# Side-chain swaps in a nanobody against a PPOX class F420-dependent oxidoreductase

The target is a PPOX class F420-dependent oxidoreductase: MESIPEAFRDLFERETFANFATLMPGGTPQVTPVWIDRDDEGHLLVNTARGRRKTKNVERDPKVGVCVMDPDDPYRYVSVRGEVVEVTEDGAVEHIDELARRYMDVEEYPNHGEEAGPRVIVRIRPDRVVTSGE

The starting nanobody, numbered sequentially along its chain: QVQLQESGGGLVQPGGSLRLSCAASGFNLGEYVMSWVRQAPGEGREWVSSILYSDGNTWYADSVKGRFTIARDNVKNTLYLLMDSLKSDDTAVYYCAKSSPDDMDLEWNYWGQGTQVTVSS

Predicted complex (target, then binder):
């Protein structure tokens, strides 16, 4: 498990979108922009819902990639190859509310109960971390 | 139950105009990122335009910028695409799409059945 360098942790404390790569059946990657977070142990967190394609992908094959690019400098970024170690409903509703405060400046996520399945936290172990810029 | 119904397509001559509508039910479209996406026969889906939740900032593909306008009516819960100066390259089935604020996955998001726009001379 590698760690995100302290100089780049601001990217996970702002409203930065991450490009999240997961594997389709047959091995072709799917890449979409998502909200991103870190836990205190250095895992990356993606809040999603069961029923979404990316959630199905990681439940079948836990290999993932994450790229978090500074919105003010496209040459400053963190690139992670990792593996999903947990997909849990526990705390997922509170977690997306916390993210909605950061990304949308609202008290709680506005669309609770409108997903096909329950909210989940996808917890990602960083196996390789590469940075660019300062 | 979430539903999206596109309408307003048709046959038009180059240089003509159309207004597409997308009636939404089962959710408040002003709380989501709403997009228009099009697909010509045998081609992939092409993003056309999006309107953000909240204050409604709008974005356009370069191919339609200056010709198309995305708009919404939160009272009628309806999304619009105003298309001017239509070209033959605009011929496609047009879909509206709903995206959650936390995830911009347009390929697998909720779609309507689409409305056909045909531009021919």

Every structure and binding outcome here is a computed prediction rather than a measurement.

## Glu31Asn and Met104Leu

The binder's Glu31, in CDR1, makes a backbone hydrogen bond to target Asn111 and sits near target Glu114. Its Met104, in CDR3, rests on target Pro33, their backbones hydrogen-bonded.

Following these swaps, the binder is predicted to bind far more tightly, and it becomes the running best. Both backbone bonds survive, while Asn31 reaches target Pro110 and Leu104 reaches target Phe17. Less charge repulsion and better hydrophobic packing could each contribute.

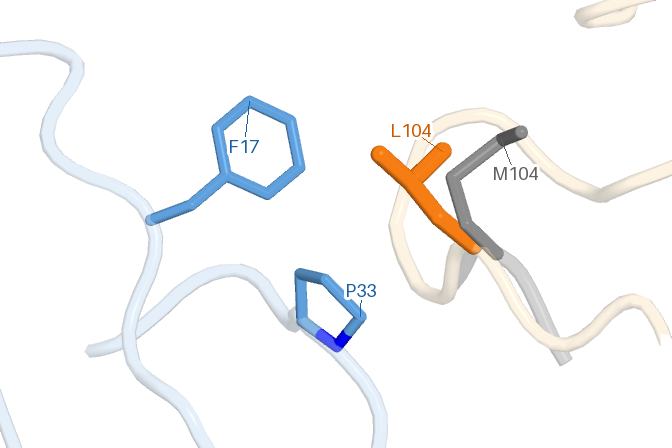
Met104Leu beside target Phe17 and Pro33, with the old side chain gray, the new one orange and target residues blue. Throughout, dashed lines are the polar contacts of just the one model drawn; the text counts only contacts that most of the models share.

## Asn31Tyr, Asp105Ser and Trp108Glu

The binder's Asn31 touches target Pro110 and Asn111. In CDR3, Asp105 meets target Gln30 and Thr32, and Trp108 lies against target Met24 and Arg53.

Here's the takeaway for this trio: predicted binding improves, and all three carry forward. Tyr31 adds contact with target Met104, while Ser105 keeps only target Thr32. Glu108 forms a salt bridge with target Lys54 and bonds to target Arg53's backbone. An acid plausibly suits this basic patch, though the swaps share the credit.

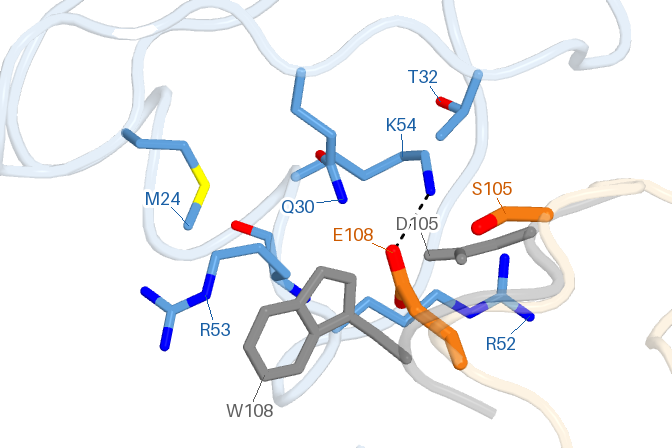
Trp108Glu and Asp105Ser near target Gln30, Thr32, Arg53 and Lys54.

## Tyr31Asn, Asp102Tyr and Leu104Ile

The binder's Tyr31 touches target Met104, Pro110 and Asn111, and its Leu104 covers target Phe17 and Pro33. Its Asp102 pairs backbones with target Trp35 and forms salt bridges with target Arg52 and Arg119.

All told, this variant is expected to bind far more weakly. It has no reliable modeled placement, so losing the acid between two arginines is only a plausible cause.

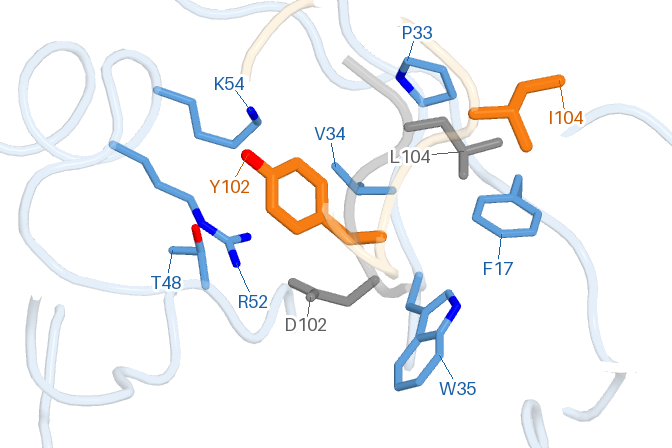
Asp102Tyr and Leu104Ile overlaid on the earlier pose, near target Phe17, Pro33, Trp35 and Arg52.

## Asp102Glu

This swap lengthens the binder's acid by one carbon where it meets target Trp35, Arg52 and Arg119.

The variant's predicted affinity sinks below the running best. Glu102 keeps both salt bridges and adds contacts with target Ile96 and Tyr109, but lies near target Glu115, and the binder's Ser100 loses its bond to target Tyr109. Length seems to matter as well as charge.

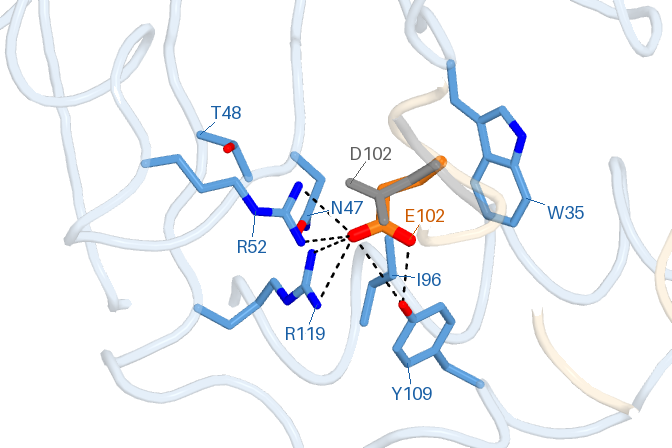
Asp102Glu among target Trp35, Arg52, Ile96, Tyr109 and Arg119.

## Tyr31Arg, Tyr32Pro and Leu104Glu

In CDR1, Tyr31 touches target Met104, Pro110 and Asn111, while Tyr32 leans on target Asn111 and hydrogen-bonds to target Glu114. The binder's Leu104 sits on target Phe17 and Pro33.

Following these swaps, the binder is predicted to hold the target far less tightly, and its position becomes uncertain. Proline may distort CDR1, and glutamate is probably a poor match for a hydrophobic patch.

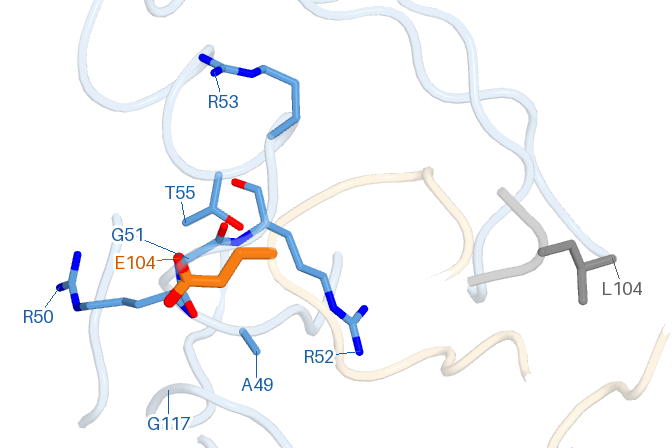
Leu104Glu superimposed on the earlier pose, with target Arg50, Arg52 and Arg53.

## Ser105Asp

The binder's Ser105 touches only target Thr32, and this swap restores the starting aspartate.

Here's the takeaway for Ser105Asp: computed binding holds about steady, so serine stays. Asp105 gains a hydrogen bond to target Gln30 as the binder's Glu107 loses one, which may be an even trade.

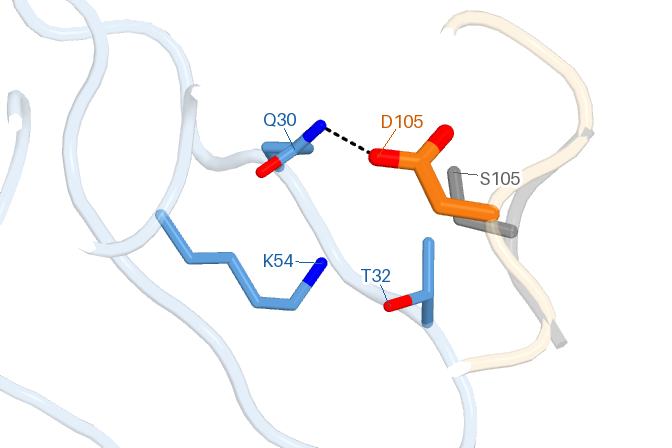
Ser105Asp beside target Gln30, Thr32 and Lys54.

## Pro101Trp

Pro101, in CDR3, nestles among target Trp35, Met104 and Tyr109, with a backbone hydrogen bond to that tryptophan.

All told, the Pro101Trp variant is predicted to bind far more weakly. No dependable arrangement of the complex emerges. Tryptophan is probably too bulky for this space, and the loop may also miss proline's rigidity.

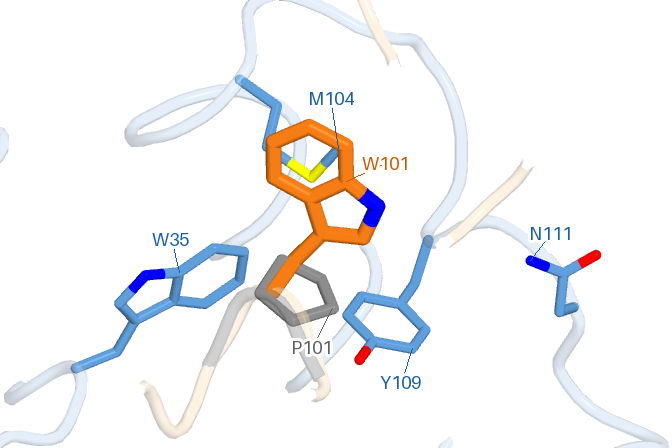
Pro101Trp with target Trp35, Met104, Tyr109 and Asn111.

## Tyr32Met, Asp102Phe and Leu104Asp

The binder's Tyr32 contacts target Asn111 and Glu114, its Asp102 bridges target Arg52 and Arg119, and its Leu104 covers target Phe17 and Pro33.

This variant's modeled affinity sinks far below the running best. The binder docks differently, with Phe102 on target Phe17, Pro33 and Trp35, and Asp104 paired with target Lys54. Exchanging the acidic and hydrophobic positions seems to pull the loop into a poorer arrangement.

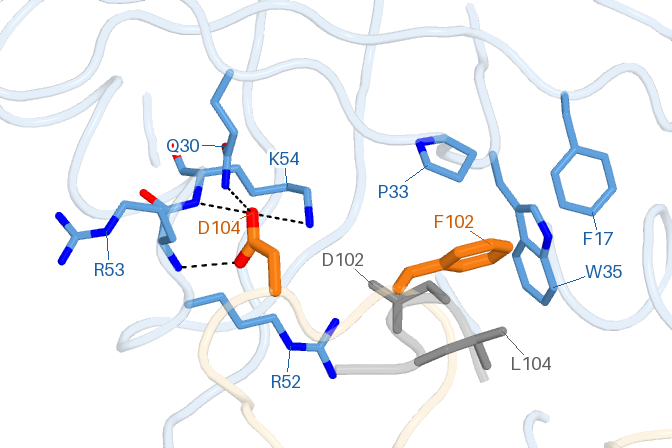
Asp102Phe and Leu104Asp near target Phe17, Pro33, Trp35 and Lys54, with the old binder overlaid on the new pose.

## Asn109Ala

The binder's Asn109, in CDR3, has no lasting contact with the target.

Following Asn109Ala, the binder is expected to bind more tightly, making this the running best. Alanine makes no steady contact either, but the binder's Ser100 gains a bond to target Arg119, and its Glu108 gains one to target Gln30. The effect may be indirect, through loop shape, though the contacts don't establish that.

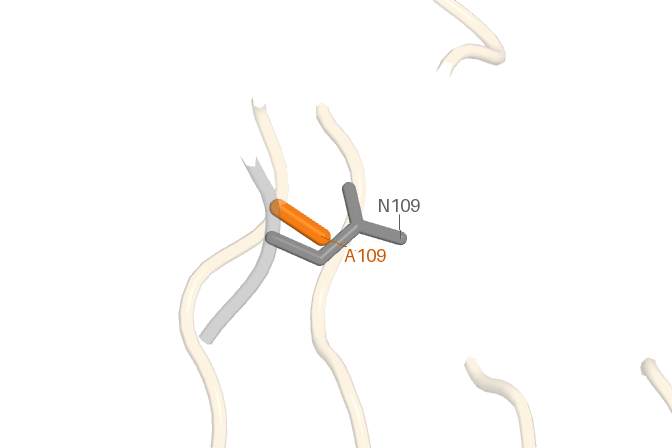
Asn109Ala, with no target residue near enough to draw.

## Tyr31Asn

The binder's Tyr31 now rests on target Pro110 and bonds through its backbone to target Asn111.

Here's the takeaway for Tyr31Asn: predicted binding is about unchanged, and tyrosine stays. Asparagine makes the same contacts, suggesting that the aromatic ring is dispensable.

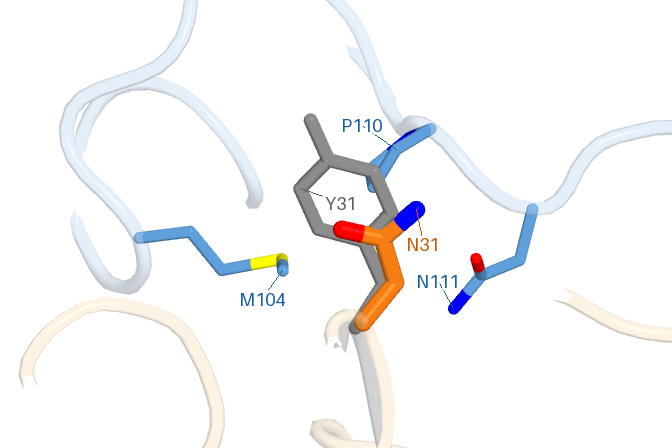
Tyr31Asn beside target Met104, Pro110 and Asn111.

## Pro101Leu, Asp102Glu and Asp103Trp

The binder's Pro101 fits against target Trp35, Met104 and Tyr109. Its Asp102 pairs with target Arg52 and Arg119, and its Asp103 with target Arg52 and Lys54.

All told, this variant is computed to bind far more weakly, with no trustworthy pose to inspect. Enlarging three consecutive residues while removing a charge probably overcrowds the interface and weakens its attraction.

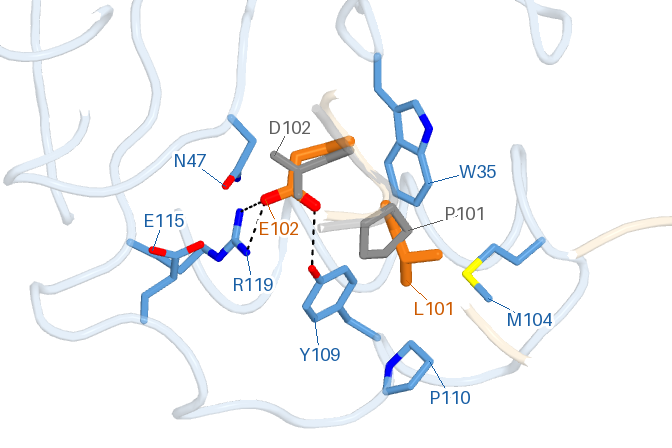
Asp102Glu and Pro101Leu near target Trp35, Met104, Tyr109 and Arg119.

## Pro101Ile and Asp102Gly

The binder's Pro101 and Asp102 both lie against target Trp35, with the aspartate also engaging target Arg52 and Arg119.

This variant's predicted affinity falls far below the running best. Ile101 keeps proline's packing partners and adds target Ile96, but Gly102 retains only the backbone bond to target Trp35. Lost salt bridges and a floppier loop are both plausible causes.

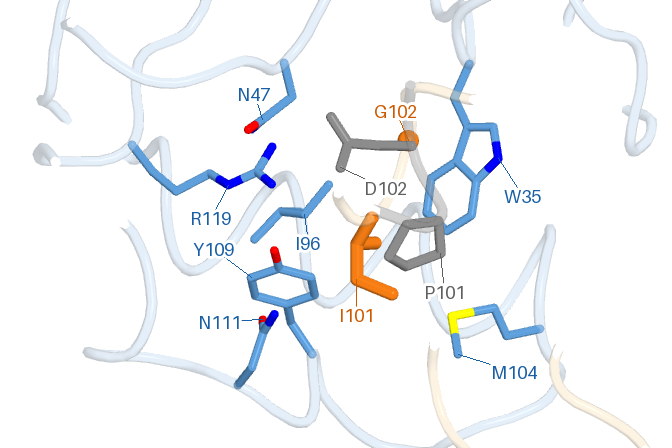
Pro101Ile and Asp102Gly among target Trp35, Ile96, Tyr109 and Arg119.

## Asp102Glu and Asp103Ser

Between them, these two binder aspartates form salt bridges with target Arg52, Lys54 and Arg119.

Following the swaps, the binder is predicted to bind less tightly. Glu102 keeps its bridges, while Ser103 offers only hydrogen bonds to target Lys54 and target Pro33's backbone. The lost charge may hurt, but Asp102Glu alone is already unfavorable in an earlier design, so serine's share is unclear.

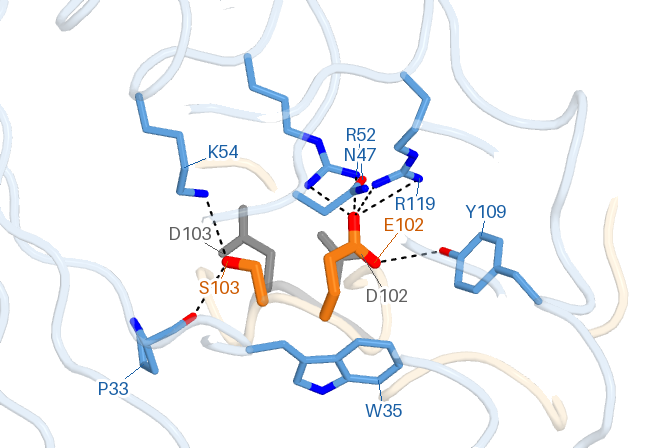
Asp102Glu and Asp103Ser near target Pro33, Arg52, Lys54 and Arg119.

## Pro101Trp, Asp102Tyr and Leu104Phe

The binder's Pro101 meets target Trp35, Met104 and Tyr109, its Asp102 holds target Arg52 and Arg119, and its Leu104 touches target Phe17 and Pro33.

Here's the takeaway for these aromatic swaps: expected binding deteriorates sharply. The binder cannot be placed with confidence. Three large rings probably overfill the site, and tyrosine cannot replace aspartate's charge.

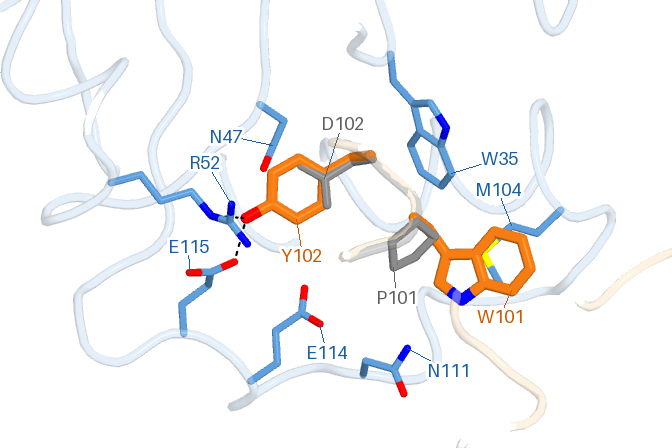
Asp102Tyr and Pro101Trp with target Trp35, Arg52 and Met104.

## Tyr31Ile

The binder's Tyr31 lies on target Pro110, its backbone hydrogen-bonded to target Asn111.

All told, the Tyr31Ile variant is predicted to bind far more weakly. Ile31 touches both residues but loses the hydrogen bond. Glutamate, asparagine and tyrosine all preserve that bond, so isoleucine's branch next to the backbone may disturb the geometry.

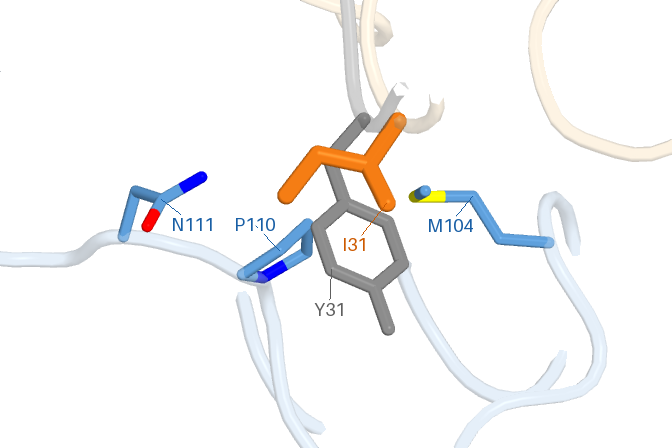
Tyr31Ile beside target Met104, Pro110 and Asn111.

## What this target wants

The best design overall carries Glu31Tyr, Met104Leu, Asp105Ser, Trp108Glu and Asn109Ala relative to the start. Its interface is confidently modeled, and it is predicted to bind far more tightly than the starting nanobody.

Its sequence: QVQLQESGGGLVQPGGSLRLSCAASGFNLGYYVMSWVRQAPGEGREWVSSILYSDGNTWYADSVKGRFTIARDNVKNTLYLLMDSLKSDDTAVYYCAKSSPDDLSLEEAYWGQGTQVTVSS

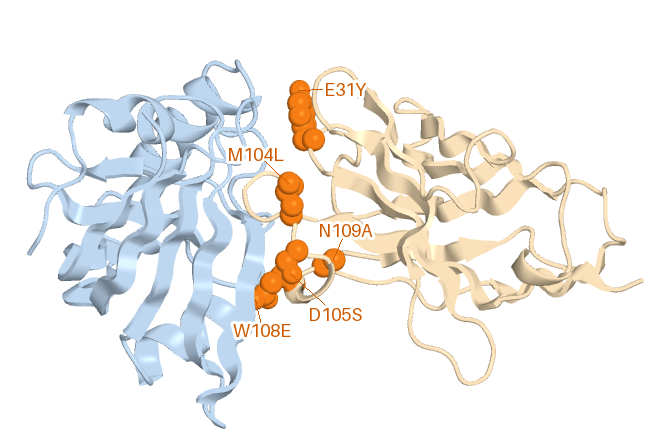
The final complex, with the target pale blue, the binder pale orange and side chains that differ from the start as orange spheres.

The predictions favor an interface carried by CDR3 positions 101 to 104. Compact Pro101 fits against target Trp35, Met104 and Tyr109. Short acids at binder positions 102 and 103 meet target Arg52, Lys54 and Arg119, and hydrophobic Leu104 covers target Phe17 and Pro33. The binder's Glu108 adds another acid at the basic patch. The evidence for positions 103, 104 and 108 comes only from combined swaps.

Around that core, the models accept tyrosine or asparagine at binder position 31 and serine or aspartate at 105, and prefer alanine to asparagine at 109. They disfavor isoleucine at 31, tryptophan at 101, a longer acid at 102, and combinations that strip the central acids or put a charge at 104.